Engineer: The target is a Streptococcus replication initiator A N-terminal domain-containing protein: MDYDNENYLIPKILLQDDFYSSLSAKDILVYAVLKDRQIEALEKGWIDTDGSIYLNFKLIELAKMFSCSRTTMIDVMQRLEEVNLIERERVDVFYGYSLPYKTYINEV

The starting antibody Fv, with heavy (HC) and light (LC) chains each numbered sequentially, is: VH: QVQLVQSGAEVKKPGASVKVSCKAFGYTLDNFGVHWVRQAPGQGLEWVGWILPVAGITNYAQKFQGRVTMTRDTSISTAYMELSRLRSDDTAVYYCARRTFNVPGLAIWGQGTMVTVSS VL: DIQMTQSPSSVSASVGDRVTIACRASESVGSHLNWYQQRPGKAPQLLIYAASTLASGVPSRFSGSGSGTDFTLTINSLQPEDFATYYCQQTYKLPVTFGGGTKLEIK

Modelled complex:
Amino acid sequence: MDYDNENYLIPKILLQDDFYSSLSAKDILVYAVLKDRQIEALEKGWIDTDGSIYLNFKLIELAKMFSCSRTTMIDVMQRLEEVNLIERERVDVFYGYSLPYKTYINEV
Amino acid sequence: QVQLVQSGAEVKKPGASVKVSCKAFGYTLDNFGVHWVRQAPGQGLEWVGWILPVAGITNYAQKFQGRVTMTRDTSISTAYMELSRLRSDDTAVYYCARRTFNVPGLAIWGQGTMVTVSS
Amino acid sequence: DIQMTQSPSSVSASVGDRVTIACRASESVGSHLNWYQQRPGKAPQLLIYAASTLASGVPSRFSGSGSGTDFTLTINSLQPEDFATYYCQQTYKLPVTFGGGTKLEIK
Repeated sequence: MDYDNENYLIPKILLQDDFYSSLSAKDILVYAVLKDRQIEALEKGWIDTDGSIYLNFKLIELAKMFSCSRTTMIDVMQRLEEVNLIERERVDVFYGYSLPYKTYINEV
Repeated sequence: QVQLVQSGAEVKKPGASVKVSCKAFGYTLDNFGVHWVRQAPGQGLEWVGWILPVAGITNYAQKFQGRVTMTRDTSISTAYMELSRLRSDDTAVYYCARRTFNVPGLAIWGQGTMVTVSS
Repeated sequence: DIQMTQSPSSVSASVGDRVTIACRASESVGSHLNWYQQRPGKAPQLLIYAASTLASGVPSRFSGSGSGTDFTLTINSLQPEDFATYYCQQTYKLPVTFGGGTKLEIK
């Protein structure tokens, strides 16, 4: 996993392999941003019981970063999930609260 | 796809140390834990611990705390487990294992490394 | 530590039988429960994760059920290749723990 404090890193294969041909430029940039957030996740100790890094964020805040609606970002996340670049585990709610996903980043 | 290949069998005397390697082929999952699980002859599976390769963060079962050290070299996609002050009841097959995409269980296992501790 | 208790420790059954293996956790693990099959001389293989989801390539005769503390692995229409030992595993809390195993012998 590559980290760079000044840059978001985009794996070239996302533009080269037909498997990823369904992804838009926005989709790919969102993935790069999510990859980068793993640095913050490590600092916050967001490591599950299997020793895997997960991200914890509100989707609306990610949408604001990309100047798009929450609905648009839902679609982005679904496309990323469909090609196995991310996976999400919903944390259940027992008290009527909507819980954020644990989001895992899969390397190419 | 992803394959884990472990180092060969070891025969050790009580009091010695053993270091087992686990090399990943295919793409690496540096942000996912590499687990070590052992199995004594005729016995069940026993979790030893995990290492998160990207950060070198470890978690060990209490039974092994102070005797086990897990390390990695991400440049060659290899995780290591070292067990010190060996005793006869450490005789076991030692497996490395990890998850794959979209599967929270341990879907990928190394072939196992037999460590025999005998005087 | 969360203790995982499997029952029975062994079972003998005939090809075509329905076999049920139980796993009980000492405290709730939600659905963070996996099942593994281990054939003699081989590494374990993941059968079921998240209590009930079949891993890739696992025949549909296998199923998992339960949540919280009580879990069941069921094999419908037992086949000769199902001769193996089966382990449950919780991943809800550290340390990760396995059940003691259930050896399935085919008559």

Analyst: All structures and binding effects here are predicted, not measured, and may be mistaken.

Engineer: Does HC Pro104 to Leu with LC Leu94 to Pro do anything to binding?

Analyst: Yes, it greatly weakens predicted binding. In the starting design, LC Leu94 rests against target Thr49, while HC Pro104 grazes target Asp50. The mutant has no reliable pose. Proline may distort the LC loop, but neither mutation is isolated.

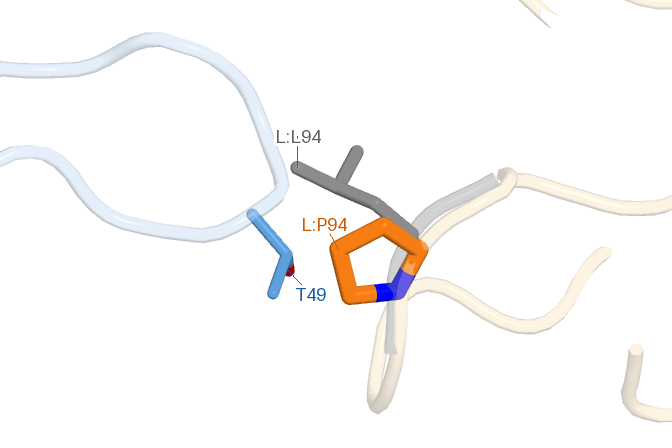
LC Leu94 to Pro beside target Thr49, with the old side chain gray, the new orange and the target blue. Dashes in these pictures mark polar contacts in a single prediction; the discussion ignores those that don't recur across predictions.

Engineer: What would you expect from HC Thr100 to Glu with LC Gly30 to Ser?

Analyst: Probably stronger binding, so this becomes the parent. LC Ser30 hydrogen-bonds to target Asp92, where glycine has no lasting contact. HC position 100 engages nothing steadily either way, but neighbouring Phe101 now packs against target Asn84, Ile86 and Glu87. Either mutation could be responsible.

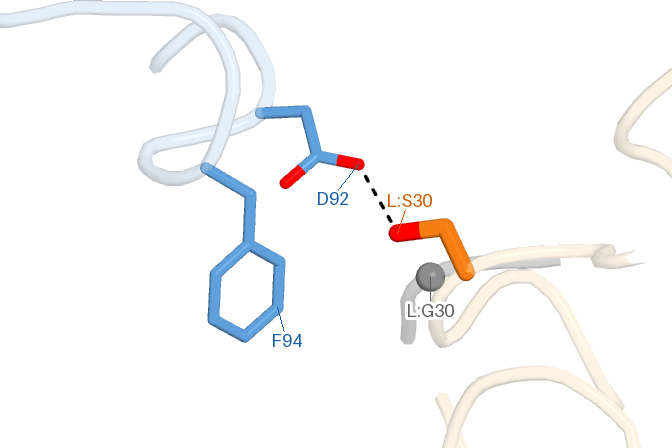
LC Gly30 to Ser, with target Asp92 and Phe94.

Engineer: What is the impact of HC Leu29 to Gln, HC Leu52 to Arg and LC Ser30 to Gly?

Analyst: Predicted binding strength drops sharply, leaving no dependable pose. HC Leu52 normally lies against target Ile47 and Ile53, a greasy patch that probably suits arginine poorly. LC Gly30 also lacks serine's hydroxyl, while HC Leu29 has no steady contact to lose.

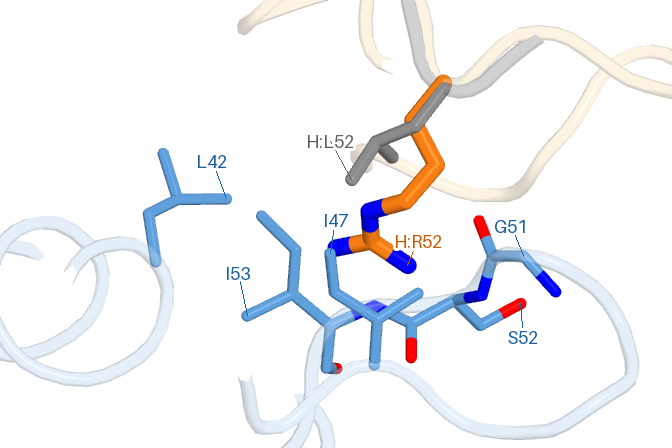
HC Leu52 to Arg, laid onto the parent's pose, with target Ile47 and Ile53.

Engineer: What happens with HC Tyr27 to Asn, Asn31 to Phe and Phe32 to Ile?

Analyst: Modelled binding gets weaker. HC Phe31 packs against target Met1, Gln38 and Ile53, but gives up asparagine's hydrogen bonds to Gln38 and the Ile105 backbone. HC Ile32 loses the ring's packing against target Ser52 and Tyr104, and HC Asn27 only brushes the target's tail. The new packing apparently cannot compensate.

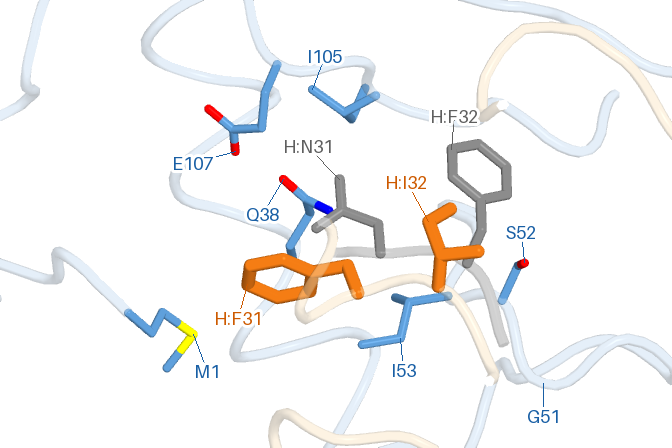
HC Asn31 to Phe and Phe32 to Ile, with target Gln38, Ser52 and Ile53.

Engineer: I need to at least match the parent. Do HC Phe32 to Leu, LC Ser30 to Tyr and LC Leu94 to Asn clear that bar?

Analyst: No, the prediction falls far short. The replaced residues contact, respectively, target Ser52 and Tyr104, Asp92, and Thr49. Without a trustworthy mutant pose, the contacts cannot show which change matters.

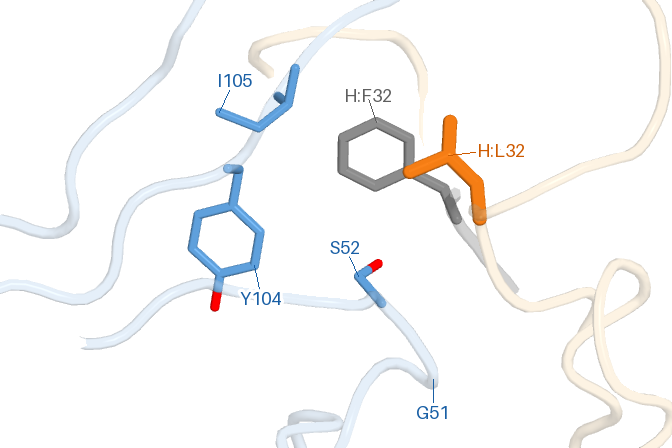
HC Phe32 to Leu, with target Ser52 and Tyr104.

Engineer: Do HC Asn102 to Gly, LC Leu94 to Asn and LC Val96 to Trp affect binding at all?

Analyst: Yes, they are predicted to weaken it. Both new LC residues hydrogen-bond to target Thr49, but HC Gly102 loses the bond to target Asn84. HC Asn31 also releases target Gln38, and HC Phe101 leaves target Ile86. Glycine's flexibility may loosen its loop enough to outweigh the gains.

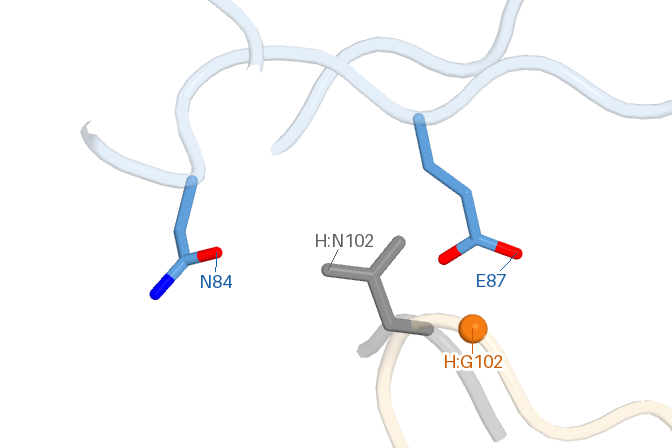
HC Asn102 to Gly, with target Asn84 and Glu87.

Engineer: What would you expect from HC Phe32 to Leu, HC Pro104 to Lys and LC Val96 to Trp?

Analyst: Stronger binding is expected, making this the parent. Unlike proline, HC Lys104 forms salt bridges with target Glu87 and Glu89. LC Trp96 hydrogen-bonds to target Thr49, which valine only grazes, and packs against Asp50. HC Arg99 gains bonds to target Asp50 and Ser52. Matching this acidic surface plausibly outweighs the packing lost at HC position 32.

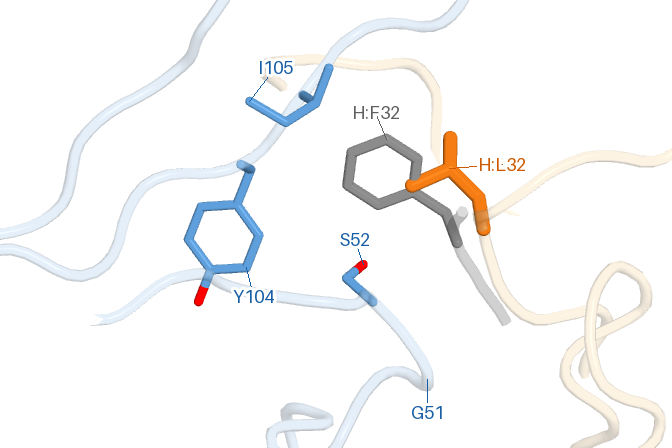
HC Phe32 to Leu, with target Gly51, Ser52 and Tyr104.

Engineer: Identify the impact of HC Leu29 to Lys, HC Val54 to Ala and LC Tyr92 to Ser.

Analyst: Computed binding strength increases, and all three carry forward. HC position 29, previously unengaged, now hydrogen-bonds to target Asn106 and the Glu107 backbone. HC Tyr27 gains bonds to the backbone of target Glu107 and Val108. HC Ala54 still meets target Met1, and LC Ser92 remains peripheral, so holding the target's tail is the likeliest explanation.

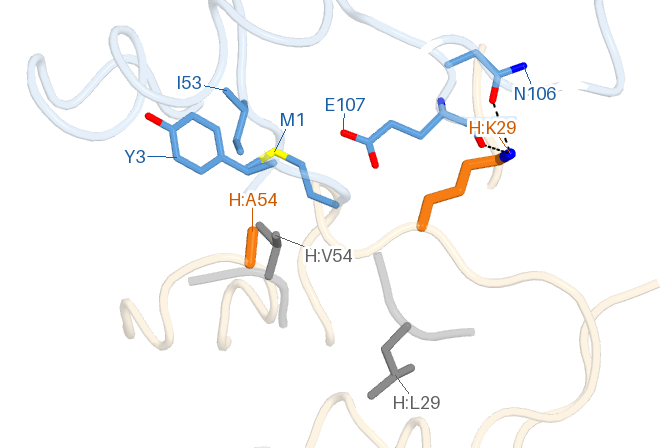
HC Val54 to Ala and Leu29 to Lys, with target Met1, Asn106 and Glu107.

Engineer: What happens if we go with HC Asn102 to Gly and Lys104 to Pro?

Analyst: Predicted binding gets much weaker, with no settled pose. This removes the side chains bonding to target Asn84, Glu87 and Glu89. Earlier designs dock with these same residues, so the cost probably depends on the surrounding sequence too.

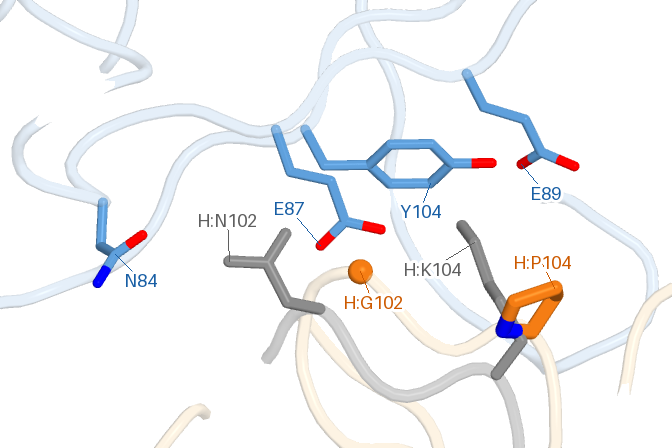
HC Lys104 to Pro and Asn102 to Gly, with target Asn84, Glu87 and Glu89.

Engineer: Is a design with HC Gly33 to Lys, LC Ser92 to Met and LC Lys93 to Tyr at least as good as the parent?

Analyst: No, it is predicted to fall far short, and its placement is uncertain. The parent's HC Gly33 bonds backbone to backbone with target Gly51, probably leaving little room for a side chain. The original LC residues only skim target Thr49.

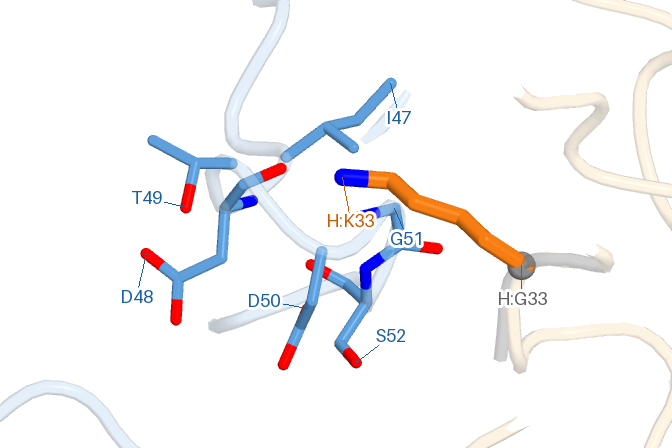
HC Gly33 to Lys, laid onto the parent's pose, with target Asp50, Gly51 and Ser52.

Engineer: Does HC Leu52 to Asp with LC Leu94 to Ile change binding?

Analyst: Yes, it weakens modelled binding severely, and no convincing complex forms. Burying a carboxylate against target Ile47 and Ile53 is probably costly, as with arginine, though altered packing at target Thr49 may contribute.

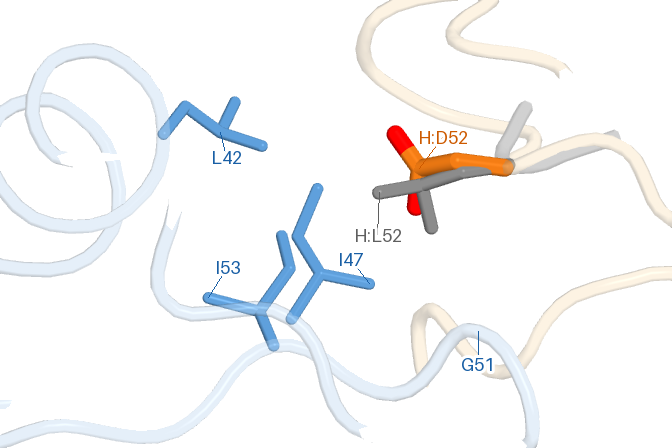
HC Leu52 to Asp, laid onto the parent's pose, with target Ile47 and Ile53.

Engineer: What do you expect of HC Phe101 to Ile, Asn102 to Gly and Lys104 to Arg?

Analyst: Much weaker predicted binding. HC Phe101 spans target Ile86, Glu87, Tyr104, Ile105 and Asn106, whereas isoleucine reaches only Asn106. HC Gly102 loses target Asn84, and HC Arg104 switches from target Glu87 and Glu89 to Asp48 and Asp50, while HC Arg99 loses its bridge to Asp50. Keeping a charge need not keep its partners.

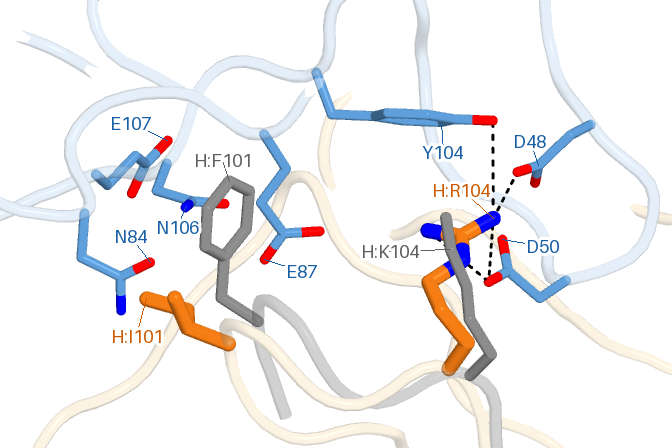
HC Phe101 to Ile and Lys104 to Arg, with target Asp48, Asp50, Glu87 and Asn106.

Engineer: What is the impact of HC Trp50 to Leu, HC Arg99 to Lys and LC Leu94 to Asn?

Analyst: Computed binding strength decreases steeply, without a credible pose. HC Trp50 covers target Ile47, Asp50 and Gly51 and bonds to the Thr49 backbone. Leucine is smaller and lacks its ring NH. Lysine may not reproduce HC Arg99's network with target Asp50, Ser52 and Glu87, and LC Leu94's packing is also at stake.

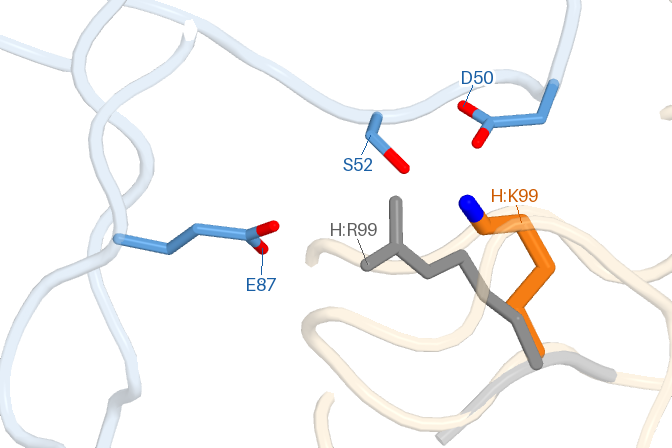
HC Arg99 to Lys, laid onto the parent's pose, with target Asp50, Ser52 and Glu87.

Engineer: What happens with HC Tyr27 to His and Lys29 to Tyr?

Analyst: Predicted binding is roughly unchanged, so the parent stays. HC His27 still bonds to the target's Glu107 backbone, and HC Tyr29 to target Asn106. Some other hydrogen bonds go, but these polar rings seem adequate substitutes.

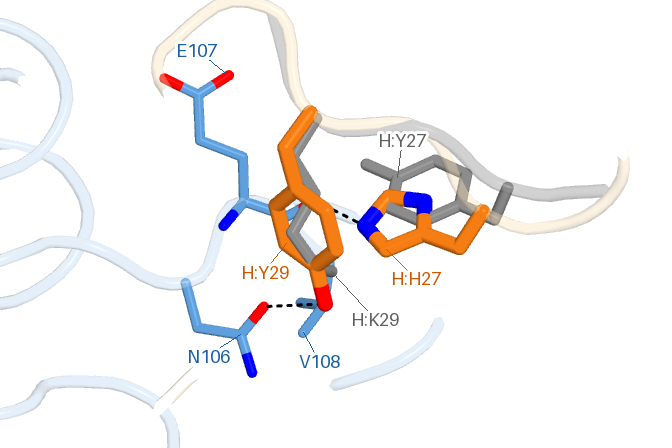
HC Tyr27 to His and Lys29 to Tyr, with target Asn106, Glu107 and Val108.

Engineer: Do HC Gly33 to Tyr, HC Ala55 to Trp and LC Trp96 to Tyr at least match the parent?

Analyst: No, expected binding falls far below it, with no clear docking. Large rings may crowd HC Gly33's approach to target Gly51 and HC Ala55's to target Leu42. Tyrosine may also miss LC Trp96's hold on target Thr49 and Asp50.

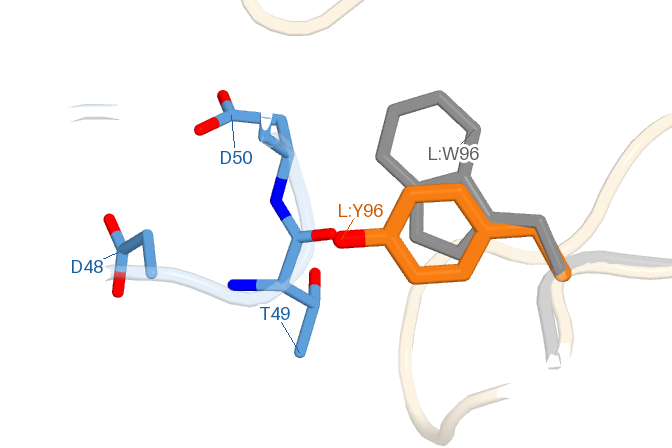
LC Trp96 to Tyr, laid onto the parent's pose, with target Thr49 and Asp50.

Engineer: Do HC Arg99 to Met, LC Ser30 to Phe and LC Ser92 to His do anything to binding?

Analyst: Yes, they greatly weaken it in the prediction, leaving the pose unresolved. Uncharged methionine cannot replace HC Arg99's salt bridges to target Asp50 and Glu87. Both LC serines make only glancing contact in this parent, though added bulk there could also hurt.

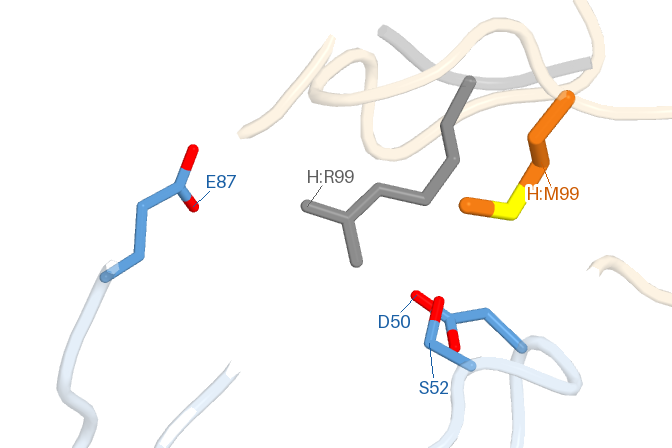
HC Arg99 to Met, with target Asp50, Ser52 and Glu87.

Engineer: What would you expect from HC Tyr27 to Phe and Lys104 to Ala?

Analyst: Weaker binding is expected. HC Phe27 still lies against target Glu107 and Val108 but, lacking the hydroxyl, no longer bonds to their backbone. HC Ala104 loses the bridges to target Glu87 and Glu89, and LC Trp96 its bond to target Thr49. These polar losses probably explain the decline.

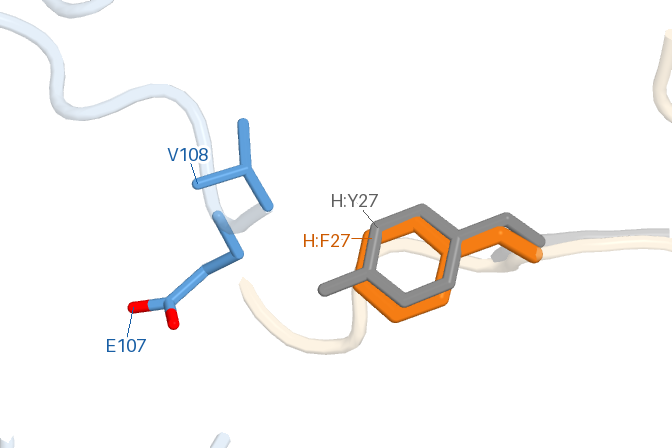
HC Tyr27 to Phe, with target Glu107 and Val108.

Engineer: Which design comes out best?

Analyst: The one combining HC Lys29, Leu32, Ala54, Glu100 and Lys104 with LC Ser30, Ser92 and Trp96, predicted to bind far better than the start: VH: QVQLVQSGAEVKKPGASVKVSCKAFGYTKDNLGVHWVRQAPGQGLEWVGWILPAAGITNYAQKFQGRVTMTRDTSISTAYMELSRLRSDDTAVYYCARREFNVKGLAIWGQGTMVTVSS VL: DIQMTQSPSSVSASVGDRVTIACRASESVSSHLNWYQQRPGKAPQLLIYAASTLASGVPSRFSGSGSGTDFTLTINSLQPEDFATYYCQQTSKLPWTFGGGTKLEIK

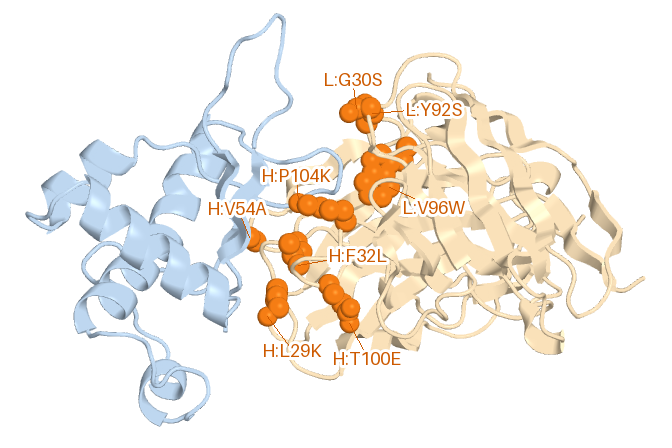
The final complex, with the target pale blue, the binder pale orange and mutated side chains as orange spheres.

Engineer: What does this target want from a binder?

Analyst: The predictions favor positive charge facing target Asp50, Glu87 and Glu89, specifically HC Arg99 and Lys104. They favor hydrophobic HC Leu52 against target Ile47 and Ile53, and broad rings at HC Trp50, HC Phe101 and LC Trp96. Hydrogen-bonding side chains suit HC positions 27 and 29, beside the target's tail, and asparagine suits HC positions 31 and 102.

They disfavor charge at HC position 52, bulk at HC Gly33, glycine at HC position 102 and replacing LC Leu94. Because every design combines mutations, each preference remains an inference.